Designing a minibinder against an XRE family transcriptional regulator from Providencia

The target is an XRE family transcriptional regulator from Providencia, possibly one domain of it: MNVNTVKIYEGKLNNSRTTFTEAVGKEIHKLRKERSMTGKELAILVNVSQQQISRYECGVCNLTVDTLIIILNVLNVPLTDFFNQVFLRAFETEKKLCVKYHNVFTSVNQSEALKKQLETFGRYNQSNLWG
The starting minibinder, 64 residues long, is: DSLFELTAALVRVEKNGKPRRVPILRLRNKKTGKEQVVGAIELSEDDDEEFAMDMAQSIIEALQ

This is the structural model for those sequences.
Amino acid sequence: MNVNTVKIYEGKLNNSRTTFTEAVGKEIHKLRKERSMTGKELAILVNVSQQQISRYECGVCNLTVDTLIIILNVLNVPLTDFFNQVFLRAFETEKKLCVKYHNVFTSVNQSEALKKQLETFGRYNQSNLWG
Amino acid sequence: DSLFELTAALVRVEKNGKPRRVPILRLRNKKTGKEQVVGAIELSEDDDEEFAMDMAQSIIEALQ
């Protein structure tokens, strides 16, 4: 019965924005290197310049969600795996850089039991969101 | 105009017989209406729920 009682929370944490942009870029770089793919090869497949790939990976410009999905499809990486690693990177950075957070920070984790419950809020790990 | 929309929400789940609230990331294809949970921050008893939502919102803002 509580499936449709979702609350939307819009808290703001403006200081973390650069941290997440850097975390996104670092994870893309790692995933590309793990696949022995050059920045030029990725750029061709995504239809951007090699310089733009470098800028994404260095965290000096923002990605759109649409561009990120294209990149992850090329790299064959599930979105959930990607975001889990991004949160872990950002969590370590925030913990080190910001003393205003007094609570123990949690790692981003997804157990199978949690995944099953989350299916009621949208299909979990569904591929092919392109239609 | 983007094809995908990324949002954050705080949803109620049950863990070990106790209600818990979990921040999630949800991706929607705006053309088809298909949705997918693409991330979740599993909170422990000691975690600041408000901070976890702020982290989720910050990733959304970084991808705008």
Every structure and every outcome described here is computed, not measured, so all statements about binding are predictions.

Trial 1. The parent, meaning the best design so far, is the starting design. Its Phe51, on the binder's helix, packs against the target's Tyr101 and Phe105. The mutation is Phe51Glu, which swaps a large aromatic ring for a negatively charged chain. How does predicted binding respond?

Result: Predicted binding is about unchanged, and the parent stays. Glu51 still rests on Tyr101 but no longer reaches Phe105. The likely reason for so small an effect is that the carbon part of glutamate can replace some of the lost ring contact.

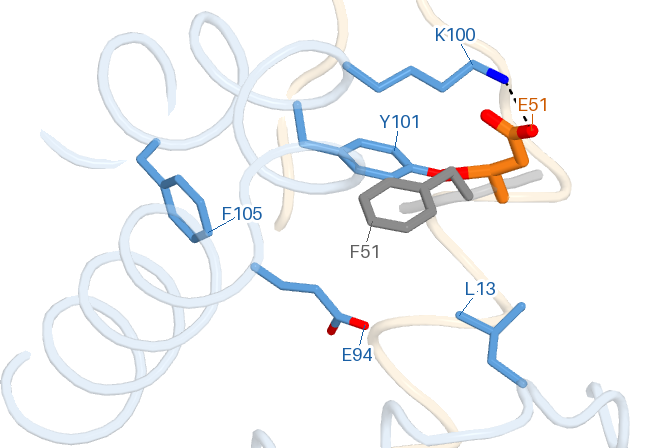
Phe51Glu, with the old side chain in gray, the new one in orange and target residues including Tyr101 and Phe105 in blue. The close-ups each come from a single predicted structure, whose polar contacts are dashed; the text counts only contacts that most of the models share.

Trial 2. Further along the same helix, the binder's Ala62 makes a small contact with the target's Phe20. The mutation is Ala62Val, which adds two methyl groups. Does the added bulk help, hurt or make no difference?

Result: The mutant ranks better than the parent in the predictions and becomes the new parent. Val62 packs on Arg17 as well as Phe20, probably because a larger greasy side chain covers more of this surface. The gain comes even though some contacts elsewhere disappear, among them Leu3 on Trp130.

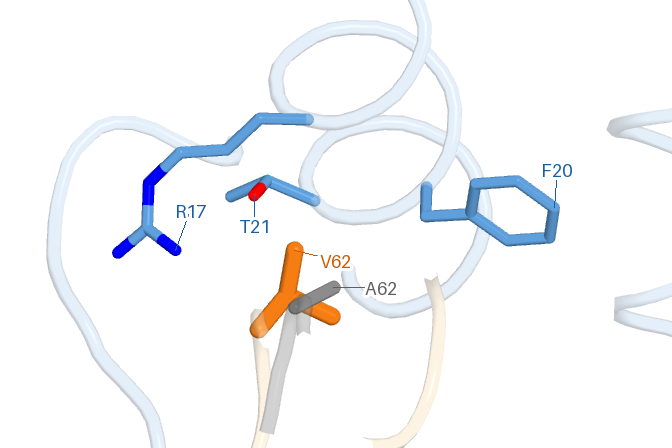
Ala62Val, shown with the target's Arg17, Phe20 and Thr21.

Trial 3. Two mutations are made together, Ile41Leu/Met55Phe. Ile41 sits in a loop and touches the target's Phe87. Met55, on the helix, packs against Phe20, Ala90 and Phe91. What happens when one residue changes shape and the other becomes an aromatic ring?

Result: Predicted binding is reduced, and the parent is kept. Leu41 holds Phe87 and adds Val108, while Phe55 reaches Leu13 but gives up Phe20. A rigid ring may fit this pocket less well than flexible methionine, though this trial alone cannot say which mutation is responsible.

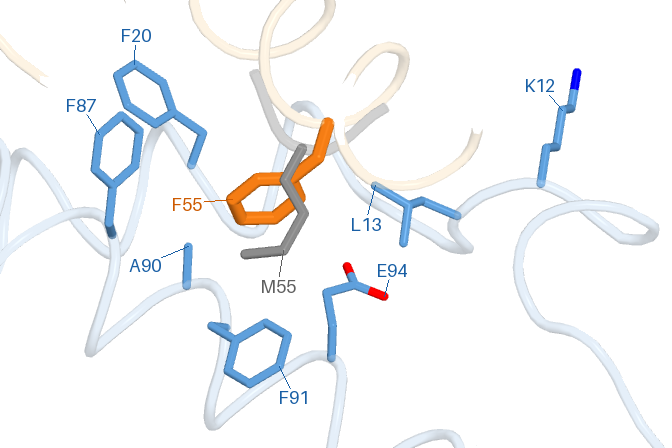
Met55Phe, shown with target residues including Leu13, Phe20, Ala90 and Phe91.

Trial 4. The pair is Asp48Asn/Val62Ile. Asp48, in a loop, comes near the target's Val104 without settling on it. Val62 packs on Arg17 and Phe20. One mutation removes a charge and the other adds a methylene group. Where does the double mutant rank?

Result: It ranks about level with the parent, which therefore stays. Asn48 now leans on Tyr101, and Ile62 keeps the same two partners as valine. The extra carbon reaches nothing new, so valine may already fill the space available.

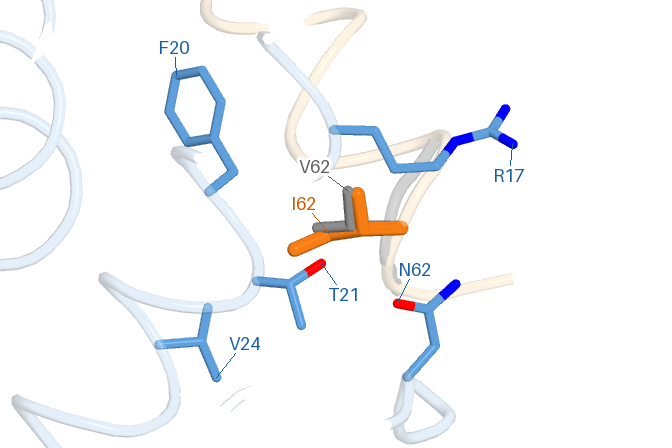
Val62Ile, shown with target residues including Arg17, Phe20 and Val24.

Trial 5. The next pair is Lys34Glu/Asp48Glu. Lys34, on the third strand, lies close to the target's Asn128 and Gly131 but has no firm contact. Asp48 is again the loop residue near Val104. The first mutation reverses a charge; the second keeps the charge and lengthens the chain. What is the predicted effect?

Result: There is next to none, and the parent is retained. Glu34 has no steady partner on the target, while Glu48 packs on Tyr101. Several contacts to Leu129 are lost, including the hydrogen bond from the Asn29 side chain to its backbone. Why that costs nothing overall is not clear from the contacts.

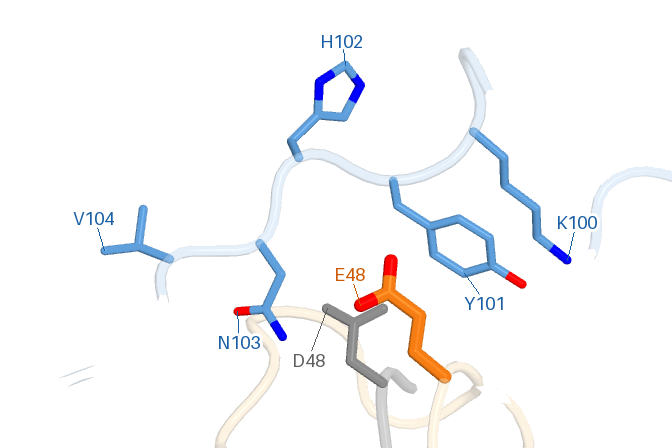
Asp48Glu, shown with target residues including Tyr101 and Val104.

Trial 6. Here Ile41Leu is made alone. In the parent, Ile41 packs on the target's Phe87. Is the leucine enough by itself to move the ranking?

Result: No; computed binding is essentially the same, and the parent remains. Leu41 touches Phe87 just as isoleucine does, as expected for two greasy side chains of equal size. Set beside trial 3, this suggests that Met55Phe, or its combination with Leu41, accounts for the loss there.

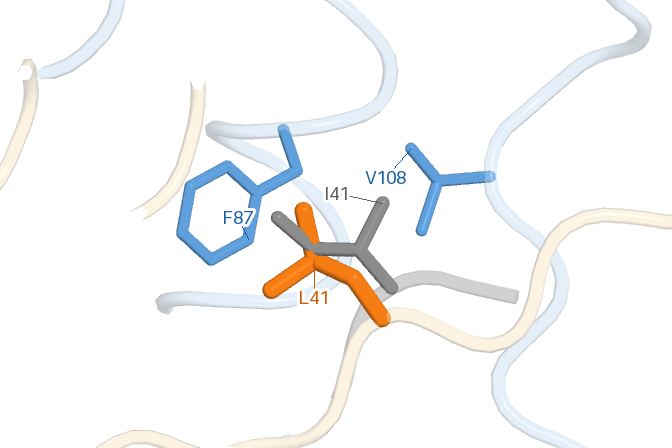
Ile41Leu, shown with the target's Phe87 and Val108.

Trial 7. Two neighbors on the helix change together, Ser58Ala/Ile59Leu. Ser58 packs on the target's Phe20, and Ile59 sits among Phe20, Phe83 and Phe87. One mutation removes a hydroxyl group, and the other moves a branch point along the chain. Does the pair alter predicted binding?

Result: The predicted effect is positive, and this double mutant is the new parent. Ala58 and Leu59 keep exactly the partners of the residues they replace, while Leu6 gains contact with Val65 and Phe83. Removing a polar group beside Phe20 may help, but the two mutations were not separated, so neither can take the credit.

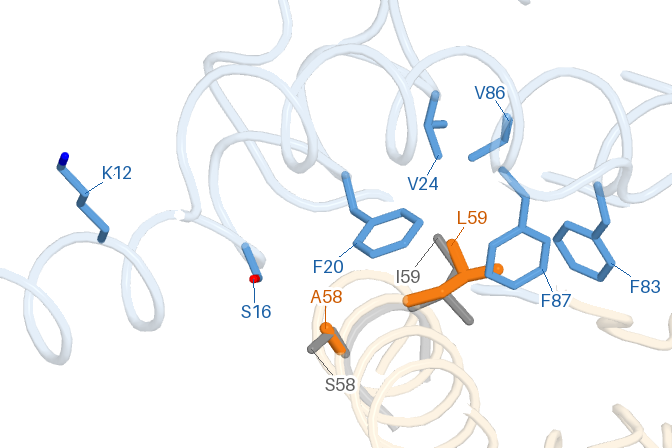
Ile59Leu and Ser58Ala, shown with target residues including Phe20, Phe83 and Phe87.

Trial 8. The pair is Phe4Tyr/Arg12Pro, both on the first strand. Phe4 packs on the target's Ile69, Leu129 and Trp130, and its backbone hydrogen-bonds to Asp66. Arg12 only comes near Phe121. Can the strand accept a hydroxyl group and a proline at once?

Result: Apparently so, since the double mutant ranks about the same and the parent stays. Tyr4 keeps the backbone bond to Asp66 and the contact with Ile69, but loses Leu129 and Trp130. Pro12 packs on Phe121, which may offset part of that loss.

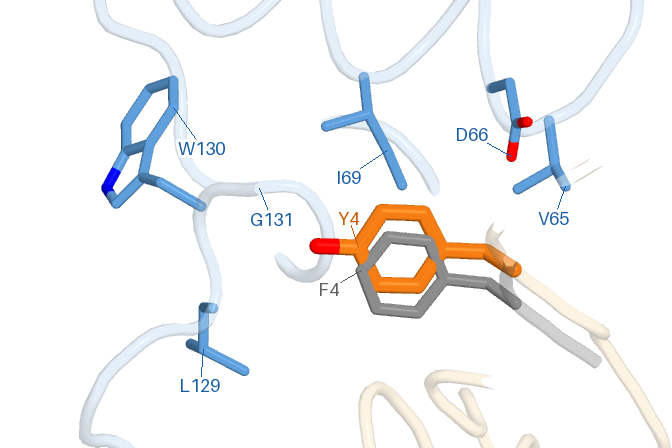
Phe4Tyr, shown with target residues including Asp66, Ile69, Leu129 and Trp130.

Trial 9. Ser44, in a loop, passes near the target's Thr106 without a settled contact. The mutation is Ser44Ala, which removes its hydroxyl group. Is the hydroxyl missed?

Result: It is not; predicted binding is unchanged and the parent carries on. Ala44 lies loosely near Asn103 and Phe105. A side chain with so little hold on the target probably has little to lose.

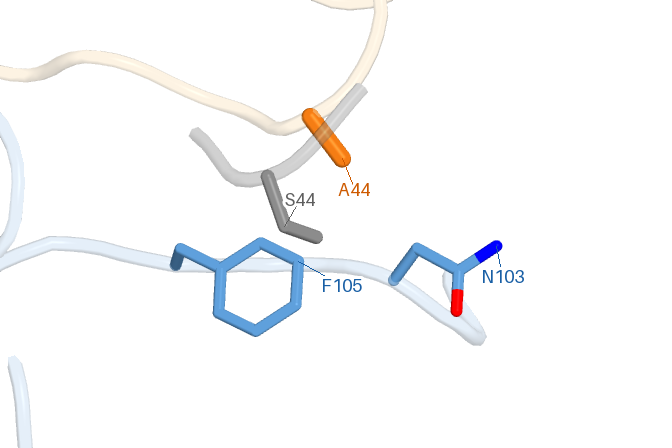
Ser44Ala, shown with the target's Asn103 and Phe105.

Trial 10. Leu59 packs on the target's Phe20, Phe83 and Phe87. The mutation is Leu59Tyr, which brings in an aromatic ring with a hydroxyl group. How does tyrosine fare among these phenylalanines?

Result: Computed binding goes down sharply, and the parent is kept. On paper Tyr59 looks well connected: it retains all three phenylalanines, adds Val86 and makes a side-chain hydrogen bond to the backbone of Phe83. A likely reason for the loss is that a bulky ring with a polar end suits this greasy, crowded site poorly. More contacts do not guarantee a better prediction.

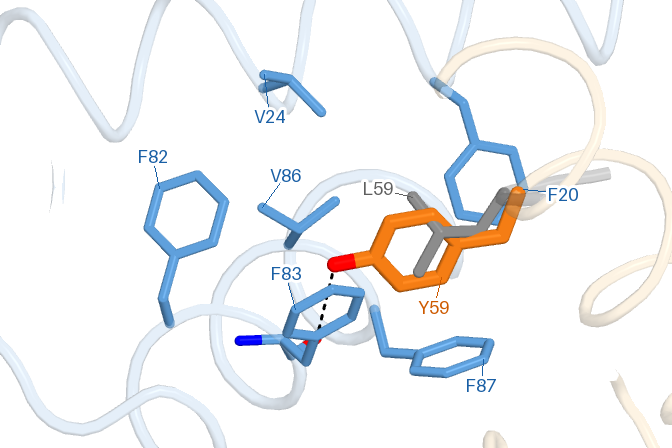
Leu59Tyr, shown with target residues including Phe20, Phe83, Val86 and Phe87.

Trial 11. Gln36, on the third strand, lies near the target's Arg123, Gln126 and Leu129, among others, without a firm contact. The mutation is Gln36Asn, which keeps the amide and shortens the chain. Does the length matter?

Result: It seems not to, as the mutant ranks level with the parent, which stays. Asn36 packs on Arg123 and Leu129, and the Asn29 side chain gains a hydrogen bond to the backbone of Trp130. The similar polarity of the two residues fits the flat outcome.

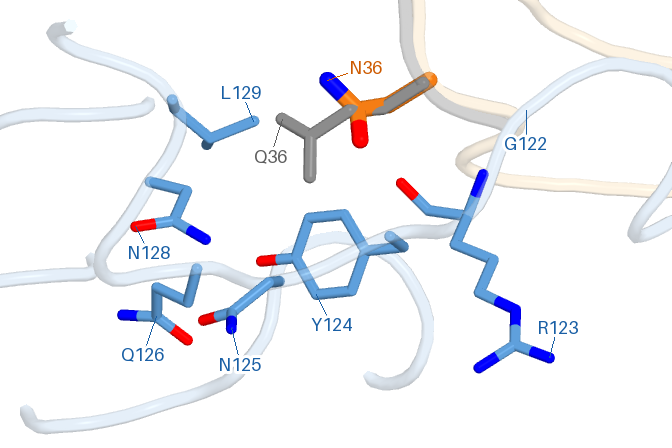
Gln36Asn, shown with target residues including Arg123, Gln126 and Leu129.

Trial 12. The same Gln36 now takes a longer, positively charged side chain in Gln36Arg. Its surroundings on the target are as before, with Arg123 close by. Is the charge welcome?

Result: It is neither welcome nor harmful: predicted binding is about unchanged, and the parent holds. Arg36 packs on Leu129, while Phe4 loses its own contact with that residue. Position 36 probably sits loosely enough to take polar side chains of different lengths.

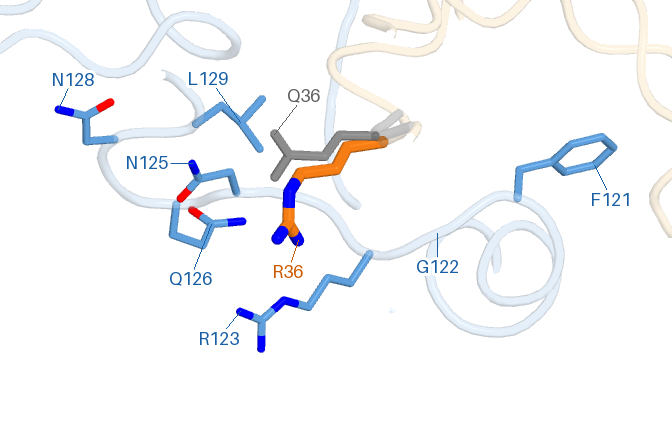
Gln36Arg, shown with target residues including Arg123, Gln126 and Leu129.

Trial 13. Val38, also on the third strand, packs on the target's Leu79 and Phe83. The mutation is Val38Ile, one methylene group larger. What does the added bulk do?

Result: The ranking barely moves, so the parent stays. Ile38 adds Thr80 and Phe105 to its partners, but the whole predicted pose shifts and Leu6 loses Val65. The new contacts may simply be balanced by the rearrangement.

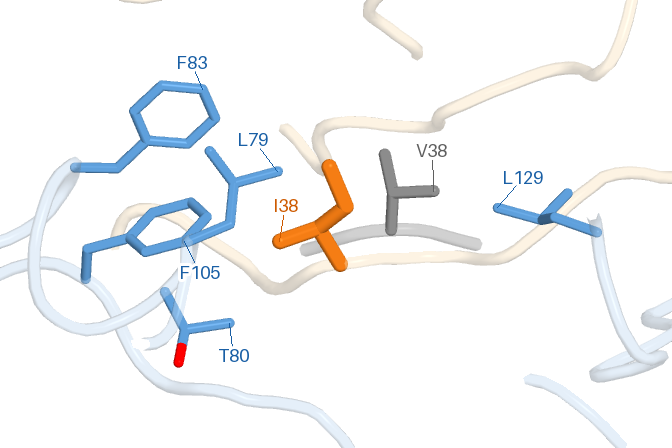
Val38Ile, shown with target residues including Leu79, Thr80, Phe83 and Phe105.

Trial 14. The pair is Glu35Val/Gln64Ser. Glu35, on the third strand, is near the target's Arg123, and Gln64, at the end of the chain, is near Leu63 and Thr64. Neither has a firm contact. What follows from removing the charge and shortening the tail residue?

Result: Nothing measurable in the predictions; the pair ranks about the same and the parent is retained. Val35 forms a backbone-to-backbone hydrogen bond with Arg123, and Ser64 stays as loosely placed as glutamine was. The original side chains probably contributed little.

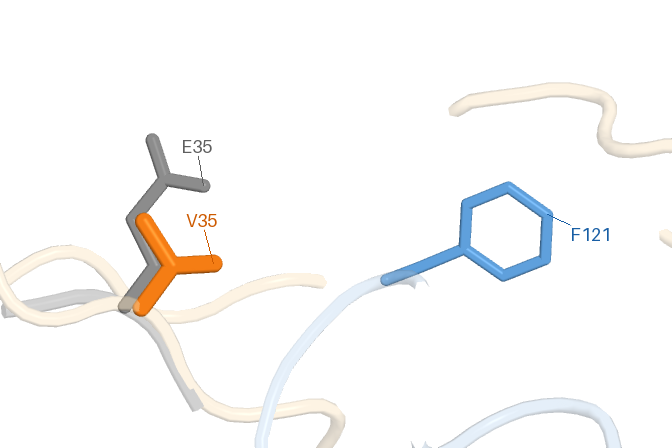
Glu35Val, shown with the target's Phe121.

Trial 15. Arg26, on the second strand, has no steady contact with the target in the parent. The mutation is Arg26Met, which trades a positive charge for a flexible, greasy chain. Does predicted binding change?

Result: It does not, and the parent remains. Met26 only skims Arg123. The pose shifts, with Val11 and Ile24 now packing on Leu114 while Leu6 leaves Val65. An arginine without a steady partner is likely to be easy to replace.

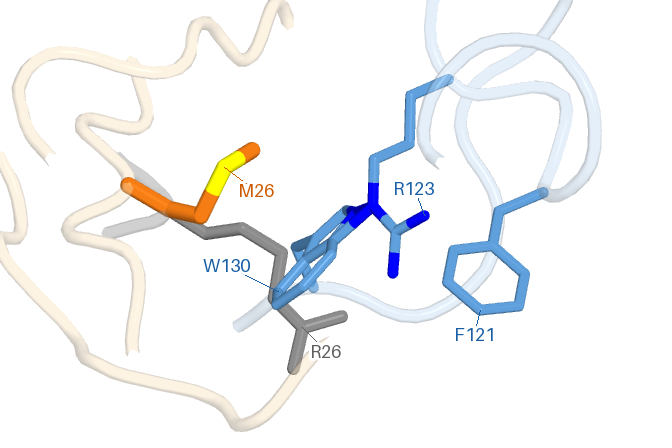
Arg26Met, shown with the target's Phe121, Arg123 and Trp130.

Trial 16. Ala40, on the third strand, lies close to the target's Val108 and Leu118. The mutation is Ala40Gln, which puts a longer, polar side chain there. Can the site hold it?

Result: The mutant ranks worse than the parent, which is kept. Gln40 finds only loose neighbors in Asn84 and Leu114, and Val13 loses its contact with Gln117. A likely reason is that a bulky polar chain sits badly beside greasy residues.

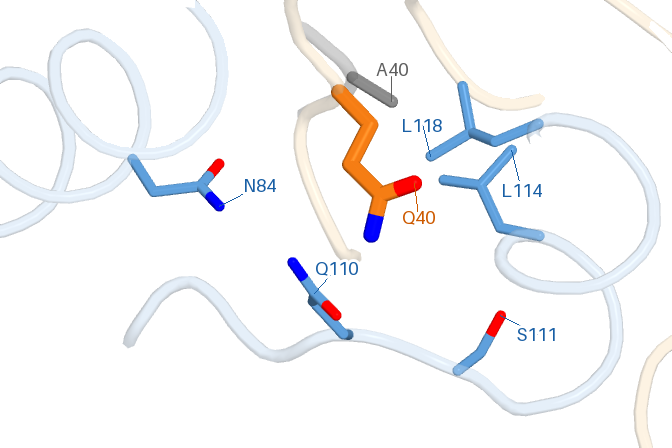
Ala40Gln, shown with target residues including Asn84, Leu114 and Leu118.

Trial 17. Glu14, on the first strand, hydrogen-bonds through its backbone to the target's Gln117. The mutation is Glu14Ile, which replaces a charged side chain with a greasy, branched one. Does the side chain matter if the bond belongs to the backbone?

Result: It appears to matter a great deal, because predicted binding is strongly reduced and the parent stands. Yet the backbone bond to Gln117 survives, and the only other listed change is the loss of Leu6 on Val65. The contacts do not explain a drop of this size.

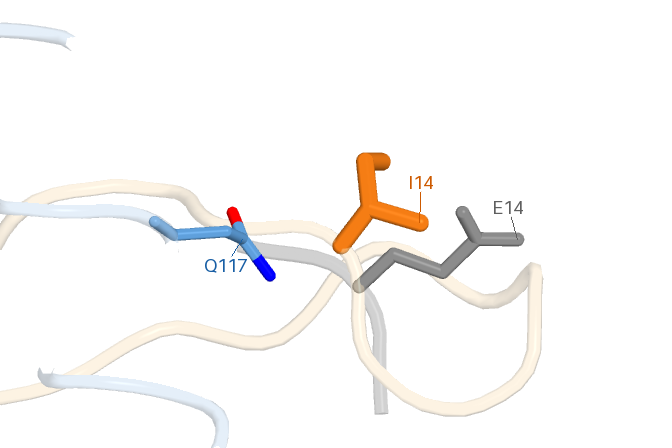
Glu14Ile, shown with the target's Gln117.

The best design overall is the parent set in trial 7, which carries Ala62Val/Ser58Ala/Ile59Leu and ranks far better than the starting design in the predictions: DSLFELTAALVRVEKNGKPRRVPILRLRNKKTGKEQVVGAIELSEDDDEEFAMDMAQALIEVLQ

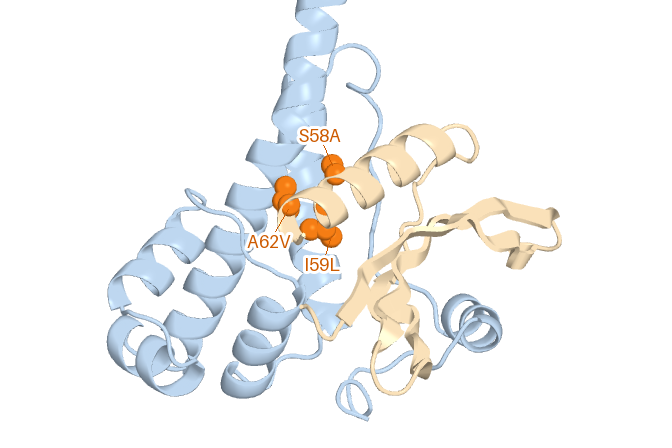
The whole final complex, with the target in pale blue, the binder in pale orange and the side chains that differ from the start as orange spheres.

What does this target want from a binder? The predictions favor a helix with a compact, greasy face against the target's Phe20, Phe83, Phe87 and Phe91. Position 62 wants a branched greasy side chain: valine beats alanine, and isoleucine, tried alongside another mutation, does no better. Position 59 suits leucine, and tyrosine there is strongly disfavored. Alanine at 58 arrived together with Leu59, so its own share is unknown. Methionine looks preferable to phenylalanine at 55, although that rests on comparing two trials.

The strands supply the rest of the modelled interface. Leu3 and Phe4 meet Asp66 through their backbones, Leu25 and Leu27 pack on greasy target residues, and the Asn29 side chain bonds to the backbone of Leu129. Of these, only Phe4 was varied, and tyrosine was tolerated there alongside a second mutation. Position 40 should stay small, and Glu14 is best left alone even though the reason is unclear. Positions 26, 36 and 44 accept the changes tried, as do 38 and 41 when the replacement is a similar greasy residue, so they offer room for other design needs. Above all, the predictions warn against large or polar side chains in the crowded greasy sites, even when they appear to add contacts.